Side-chain replacements in a minibinder against a Raineyella SnoaL-like domain-containing protein

Target, the SnoaL-like domain-containing protein from Raineyella: MDISGDLSALFETYSTLLAEGDLDHLARLYVYPAMVIAPHARLVVADQDQTRRFFAGSLKGYAEKGIVASQPAVTWSDQPGRGVAAAYVTFTNLDAEGREVNQEHYCYQLVQIDGWWKIATITPLLA

Starting binder: SPPIEIDEPPKSPLSALAALASKVDSPSGILSFDELLAAARRIESPKRRAAYVKAIENLKDIFGD

Backbone model:
């Protein structure tokens, strides 16, 4: 399986865990420290508790918008070196009827730890 | 400070961060959460302003101080 297949499996797992509300296992998909990177902003994600609290808020926001599922698509990926990867991922957020509510776009950098790809940086992309 | 025009409600707290951080210059290259909140309060539309302030407050509660 190429890097695109490995990363697609990661983000499918991500979306499944988020939809199930399994925030403990979702937080294990990151290395710590991790970092959110945006123009004029760098947020350090120091531990699993911060990640769990962030996603707990995300689930509340999704519920307010009628979003019950998120479908990932890895639209670009590359492995510039052993154990490091980069990807663009689009999440299509769906309501209970399976209709698109909105999309979110991210750039990720990932590292491979003990054979598992984990998220190290997150850049939200503007539409 | 001039009003900030944002055409859409925030899709997520991270996208709200990115949108505000792209609209405001910072000599240090970093905006604090207080500076991001000040920027969010400059959004012209009251409905959008409230949504962006809430998004940044959530991030500050988790990742700030």
């Amino acid at each position: 399986m190429d890097i695109s297949g490995d990363l697609s499996a990661l983000f499918e797992t991500y979306s499944t865990l988020l939809a199930e509300g399994d925030l403990d296992h979702l937080a294990r998909l990151y290395v710590y420290p991790a970092m959110v990177i945006a123009p004029h902003a760098r947020l350090v994600v120091a531990d699993q508790d911060q990640t769990r609290r962030f996603f707990a808020g995300s689930l509340k926001g999704y519920a307010e918008k009628g979003i019950v599922a998120s479908q990932p698509a890895v639209t670009w990926s590359d492995q510039p070196g052993r154990g490091v990867a980069a990807a663009y991922v689009t999440f299509t957020n769906l309501d209970a009827e399976g209709r698109e509510v909105n999309q979110e776009h991210y750039c990720y950098q990932l590292v491979q730890i003990d054979g598992w790809w984990k998220i190290a940086t997150i850049t939200p992309l503007l539409a | 400070s001039p009003p900030i025009e944002i055409d859409e409600p925030p899709k997520s707290p991270l996208s709200a961060l990115a949108a505000l951080a792209s609209k405001v210059d910072s000599p240090s290259g970093i905006l604090s959460f207080d500076e991001l909140l000040a920027a969010a309060r400059r959004i012209e539309s009251p409905k959008r302003r409230a949504a962006y302030v809430k998004a940044i407050e959530n991030l500050k509660d988790i990742f700030g101080d």

All structures and effects on binding described here were computed, and none was measured in an experiment.

Step 1. A19T+D61E was computed to be neutral, so the starting design remained the reference, the best design so far. In binder helix 1, Thr19 only grazed target Leu126, as alanine had. In helix 3, Glu61 kept the backbone hydrogen bond to target Arg53 but lost the salt bridge, which suggested that this charge pair mattered little.

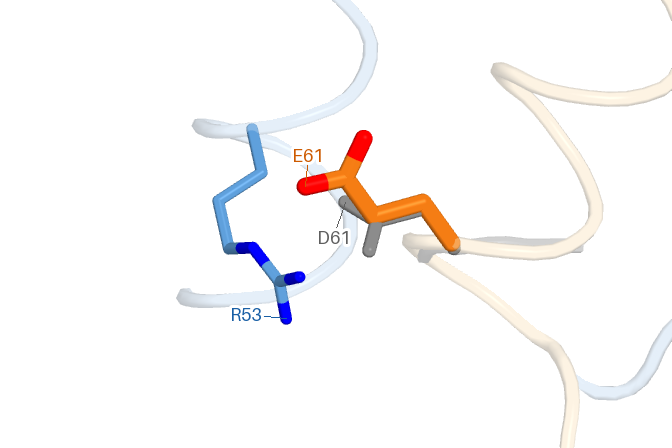
D61E beside target Arg53, with the old side chain in gray, the new one in orange and the target in blue. Dashes in these pictures mark polar contacts in a single prediction; the text goes by what most predictions agree on, which may be fewer bonds.

Step 2. A19E+F63L was computed to be unfavorable. Position 19 still only brushed target Leu126. Binder Phe63, in helix 3, had rested against target Leu43, Val45, Gln50 and Phe54, and leucine no longer reached Phe54. Losing that aromatic contact was a plausible cause, although the new charge at 19 may have contributed.

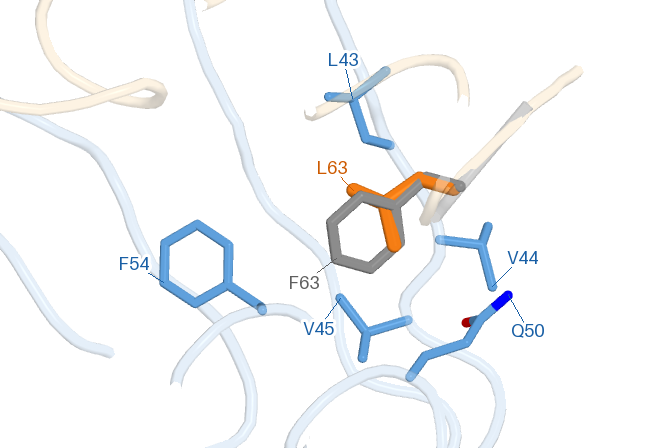
F63L among target Leu43, Val45, Gln50 and Phe54.

Step 3. For V24I+L31F+F63D, the computed effect was strongly unfavorable. The binder could not be placed reliably, leaving only the old contacts to interpret. Its loop residues Val24 and Leu31 had made backbone hydrogen bonds to target His40. Aspartate at 63 would put a charge in a largely nonpolar site, a likely penalty that was not tested alone.

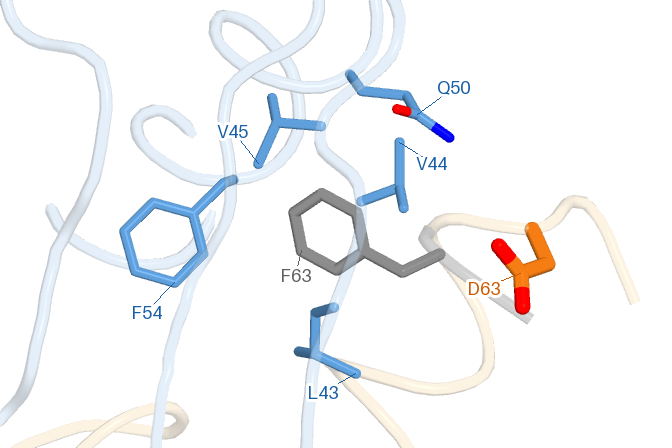
F63D laid onto the earlier pose, near target Leu43, Val45, Gln50 and Phe54.

Step 4. P13A+A21I was computed to be favorable and became the reference. In helix 1, Ile21 traded alanine's backbone hydrogen bond to target His40 for packing against that residue, while Ala13 kept little of proline's contact with target Phe54. Elsewhere, binder Ser12 gained a hydrogen bond to target Glu104, and binder Lys11 and Pro27 settled against target Asn102 and His40, respectively. These gains apparently outweighed the losses, which included backbone bonds from binder Lys11 and Val24 and the packing of binder Leu17 on target Leu43.

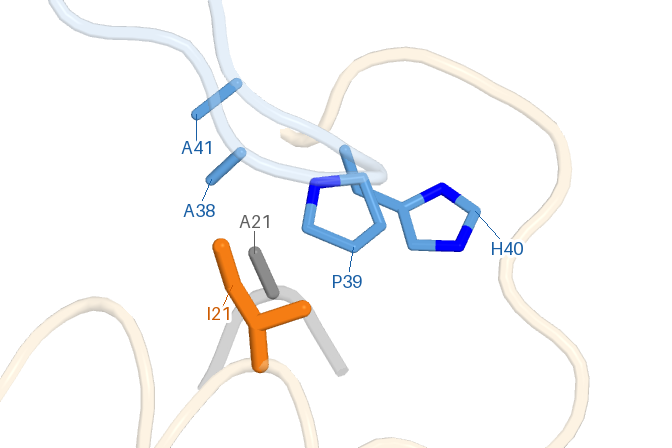
A21I beside target Ala38, Pro39, His40 and Ala41.

Step 5. L14K+F33L was computed to be highly unfavorable, and no dependable binding geometry emerged. Binder Leu14, in helix 1, had nestled among target Val36, Phe54, Tyr106 and Pro124, and binder Phe33, in helix 2, had covered target Leu43. Burying a charged lysine in the hydrophobic site at 14 was probably costly, though the smaller residue at 33 could share the blame.

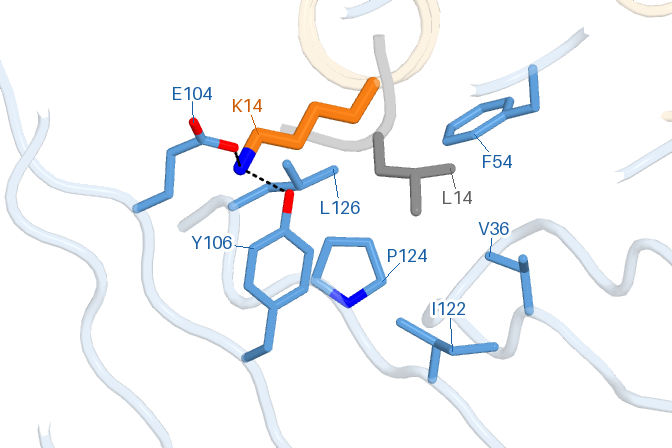
L14K among target Val36, Phe54, Tyr106 and Pro124.

Step 6. A19M+G29Y+F33V came out as unfavorable in the computation. Binder Met19 gained packing on target Leu126, and loop residue Tyr29 retained the backbone bond to target His40. Binder Val33, however, scarcely reached target Leu43, and binder Ile30 lost contact with target Ala41. Shortening 33 or removing the flexible loop glycine may have outweighed the new contacts.

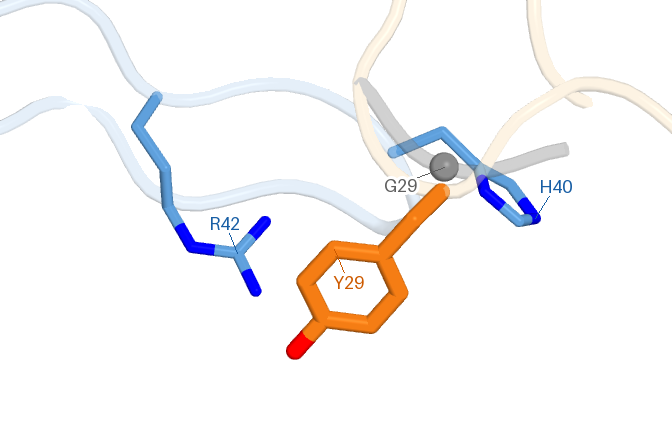
G29Y beside target His40 and Arg42.

Step 7. P10M+I30F was computed to be very unfavorable and left the binder's placement uncertain. Both positions lay in binder loops, where Pro10 had made a backbone hydrogen bond to target Lys65 and Ile30 had lain against target His40, Ala41 and Arg42. Either the loss of proline's rigidity or the bulk of phenylalanine could have disturbed the fit.

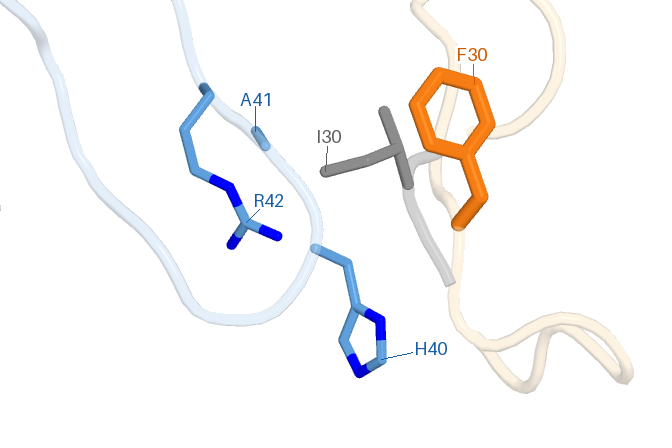
I30F laid onto the earlier pose, beside target His40, Ala41 and Arg42.

Step 8. The computed effect of K11M+L31F was strongly unfavorable. Binder Lys11 had packed on target Asn102 and hydrogen-bonded to the backbone of target Gln103, whereas methionine, lacking a side-chain donor, only skimmed that region. Binder Phe31 preserved leucine's contacts with target His40, but nearby binder Pro27 and Ile30 lost some packing. Both loops seemed to have suffered.

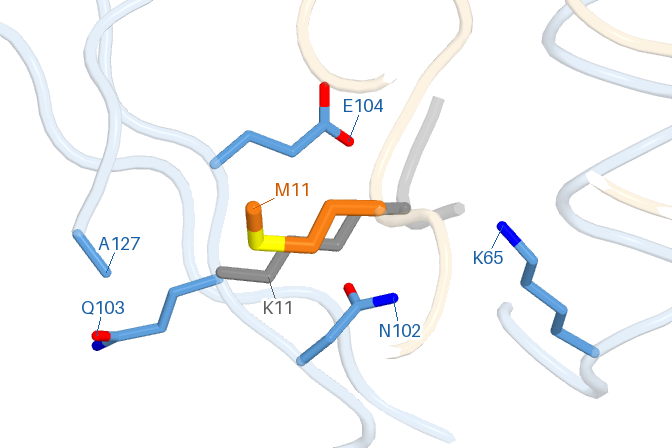
K11M near target Lys65, Asn102, Gln103 and Glu104.

Step 9. I30L+R42K+D61E was computed to make little difference and was not kept. Binder Leu30 held on to target His40 and Ala41 but not target Arg42. The binder's own residue 42, in helix 2, had no lasting target contact in either form. Binder Glu61 again gave up the salt bridge to target Arg53 without evident cost.

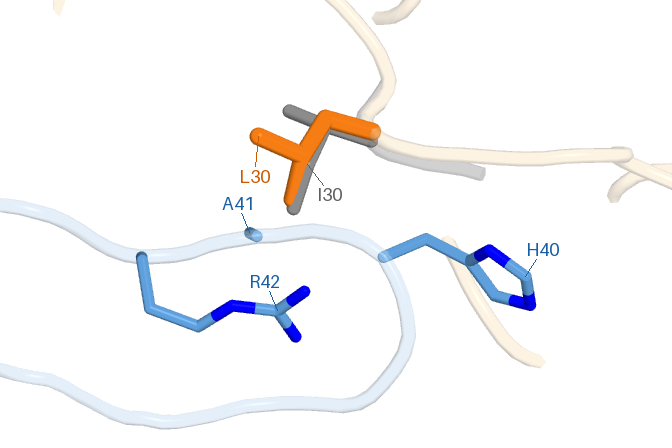
I30L beside target His40, Ala41 and Arg42.

Step 10. L14I+L31F was computed to be markedly unfavorable, with no trustworthy model of the complex. Isoleucine is as hydrophobic as leucine but branches closer to the backbone, which might suit neither helix 1 nor the site around target Val36 and Tyr106. Because L31F had also appeared in steps 3 and 8, position 14 could not be blamed alone.

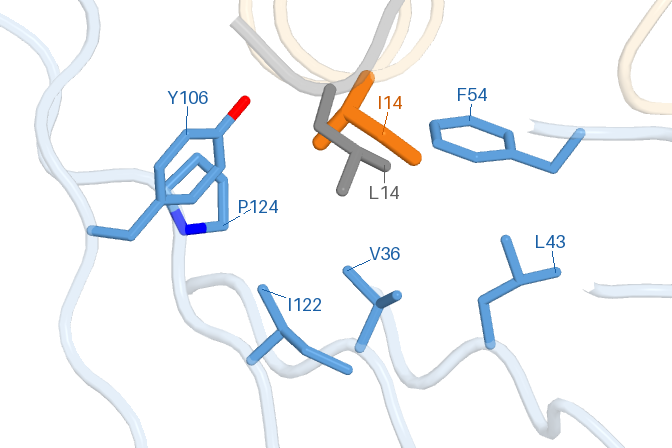
L14I among target Val36, Phe54, Tyr106 and Pro124.

Step 11. F33Y+F63L gave an unfavorable computed result. Binder Tyr33 still covered target Leu43, but binder Leu63 missed target Phe54, as in step 2. Binder Ile62 also lost that ring, and the salt bridge from binder Lys54 to target Glu64 disappeared. The repeated result pointed to a preference for phenylalanine at 63.

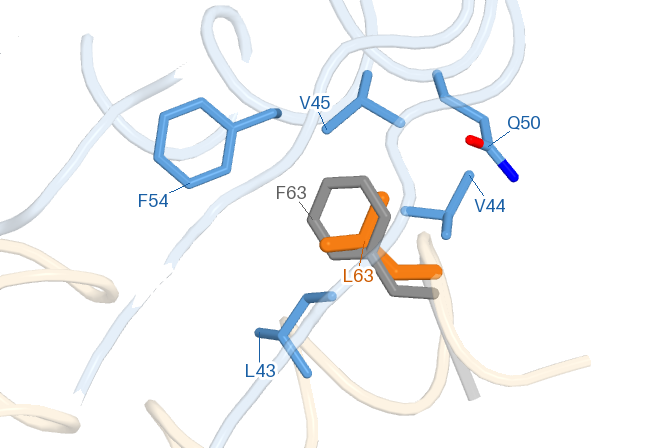
F63L near target Leu43, Val45, Gln50 and Phe54.

Step 12. A18F+I21Y+I62T was computed to be strongly unfavorable, and the new contacts could not be established. Binder Ala18 had fitted against target Pro124 and Leu126, and binder Ile21 against target His40, so large rings may have crowded helix 1. Threonine at 62 would also offer less nonpolar surface to target Phe54.

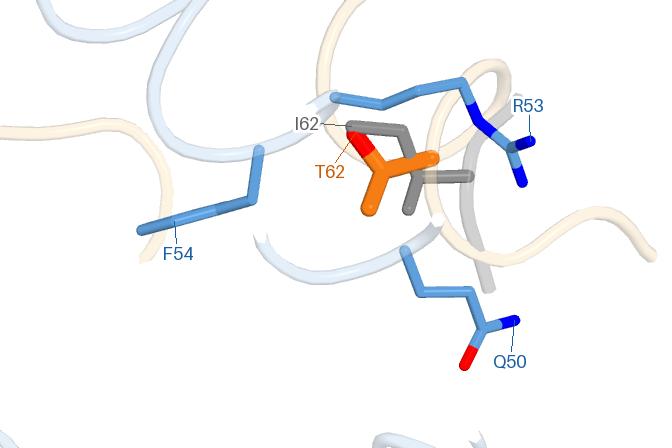
I62T beside target Gln50, Arg53 and Phe54.

Step 13. With L17E+F33Y+F63A, the computed outcome was highly unfavorable, and no reliable bound arrangement was found. Alanine removed the ring at binder position 63, while glutamate at 17 introduced a charge where leucine had lightly touched target Ala41 and Leu43. Both plausibly undermined the hydrophobic interface, and the share of binder Tyr33 was unknown.

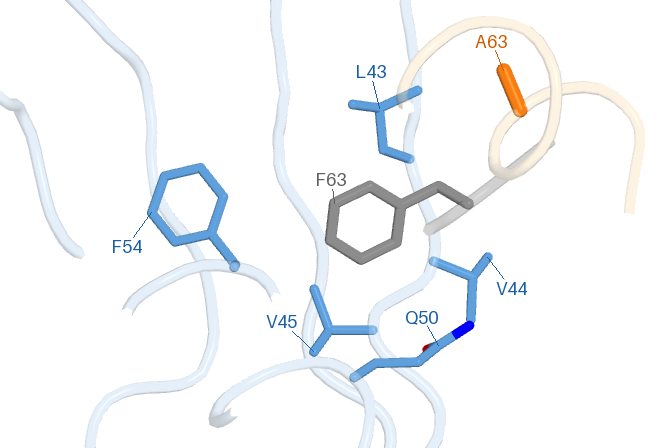
F63A laid onto the earlier pose, among target Leu43, Val45, Gln50 and Phe54.

Step 14. S45D+I62V was computed to be about neutral, and the reference stood. Binder loop position 45 made no consistent target contact before or after. Binder Val62 reproduced isoleucine's backbone bond to target Gln50 and its packing on target Gln50, Arg53 and Phe54, so the smaller side chain appeared sufficient. Neighboring binder Asp61 lost its salt bridge.

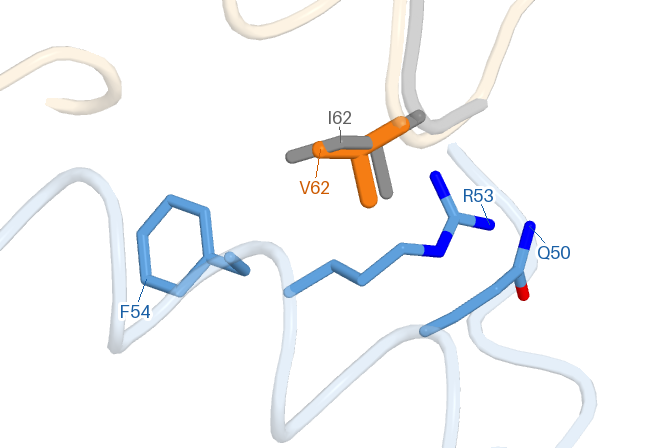
I62V beside target Gln50, Arg53 and Phe54.

Step 15. S12Y+I62Q was computed to be very unfavorable and yielded no credible placement. The small binder loop residue Ser12 had hydrogen-bonded to target Glu104 and Tyr106, in a geometry that tyrosine was unlikely to match. Glutamine at 62 put a polar group where isoleucine had met target Phe54. Either could have been responsible.

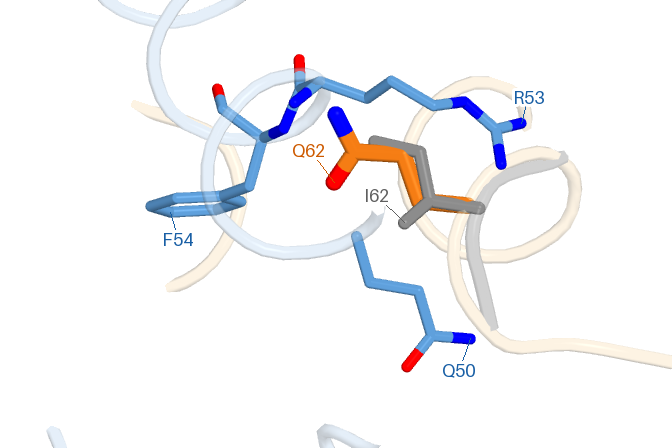
I62Q laid onto the earlier pose, beside target Gln50, Arg53 and Phe54.

Step 16. K11D+A19L+I62V was computed to be favorable and was carried forward as the reference. Binder Asp11 still packed on target Asn102 and exchanged the bond to target Gln103 for backbone hydrogen bonds to target Lys65 and Asn102. Binder Leu19 rested on target Leu126, which alanine had hardly reached. Binder Val62 kept isoleucine's contacts, and binder Ser12 now packed against target Glu104 instead of bonding to it. Since I62V had been part of a neutral step, the gain more likely came from 11, 19 or both.

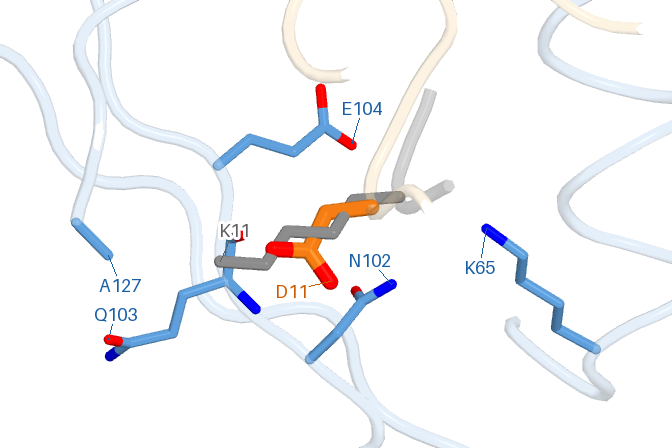
K11D near target Lys65, Asn102, Gln103 and Glu104.

Step 17. For L17F+I21A+V62I, the computed change was unfavorable. Binder Phe17 gained packing on target Val36, Ala38, Ala41 and Leu43, and position 62 kept its contacts. However, binder Ala21 and Pro27 no longer packed on target His40, and binder Asp11 lost its bond to target Lys65 and its packing on target Asn102. The new ring apparently did not make up for those losses and may have helped cause them.

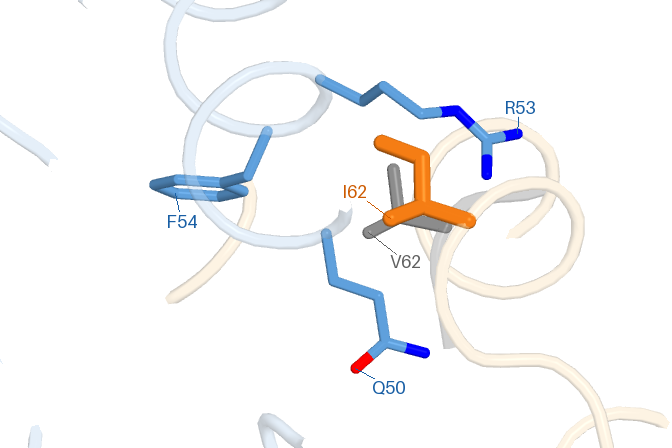
V62I beside target Gln50, Arg53 and Phe54.

Step 18. L31T+K54E was computed to be strongly unfavorable. Binder Thr31 lost both the backbone pairing and the packing with target His40, and binder Gly29 and Ile30 shed contacts too. In helix 3, binder Glu54 replaced the salt bridge to target Glu64 with a close pair of negative charges. A loosened loop and charge repulsion were both likely contributors.

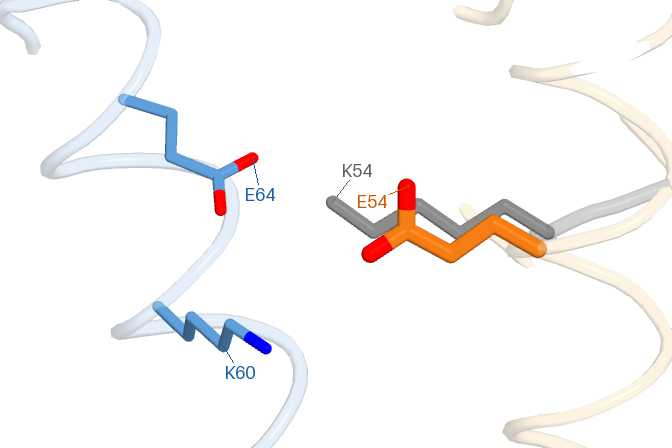
K54E near target Lys60 and Glu64.

Step 19. S12Y+L19M was computed to be highly unfavorable. Binder Met19 packed on target Leu126 as leucine had. Binder Tyr12 lay against target Tyr62 and Glu104 but lacked serine's hydrogen bond to target Tyr106. Binder Pro10 and Asp11 lost their backbone bonds to the target, although Asp11 gained a salt bridge to target Lys65. The bulky ring had probably displaced this loop.

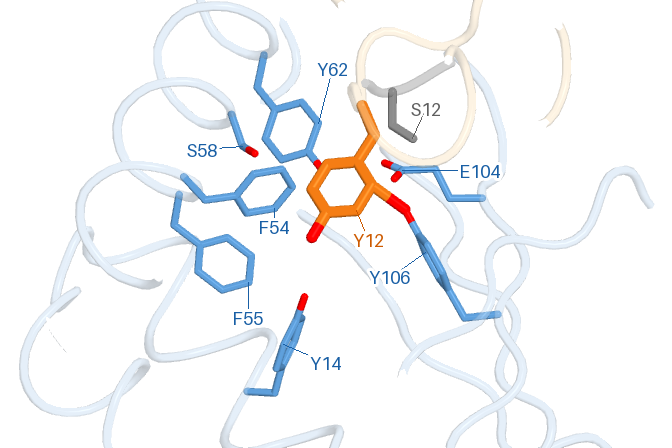
S12Y among target Phe54, Tyr62, Glu104 and Tyr106.

The best design was the reference from step 16, which carried K11D+P13A+A19L+A21I+I62V. It was computed to be far more favorable than the start, with a confidently predicted interface.

Final binder: SPPIEIDEPPDSALSALALLISKVDSPSGILSFDELLAAARRIESPKRRAAYVKAIENLKDVFGD

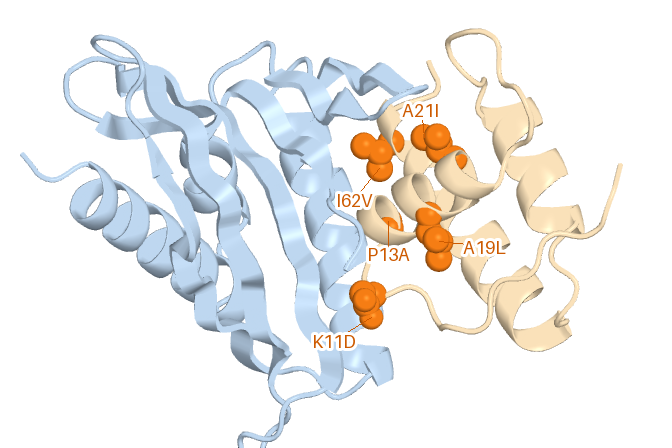
The final complex, with the target in pale blue, the binder in pale orange and the side chains that differ from the start as orange spheres.

Against this target, the predictions favored a hydrophobic center. Binder Leu14 sat among target Val36, Phe54, Tyr106 and Pro124, binder Phe63 spanned target Leu43 and Phe54, and binder Phe33 covered target Leu43. Valine or isoleucine served at binder position 62. Along helix 1, the favored combination was a small Ala18, with Leu19 reaching target Leu126 and Ile21 reaching target His40.

Around that center, the predictions favored loops held by hydrogen bonds: binder Pro10, Asp11 and a small polar Ser12 facing target Lys65, Asn102 and Tyr106, and binder Gly29, an aliphatic residue at 30 and Leu31 along target His40. A positive residue at binder position 54 complemented target Glu64, whereas the salt bridge from 61 seemed dispensable.

Designs were predicted to fare worse with charged or polar side chains at binder positions 14, 17, 62 or 63, smaller ones at 33 or 63, aromatic rings at 12, 18 or 29 to 31, threonine at 31, or an acid at 54. Because every step combined replacements, each preference at a single position remained an inference.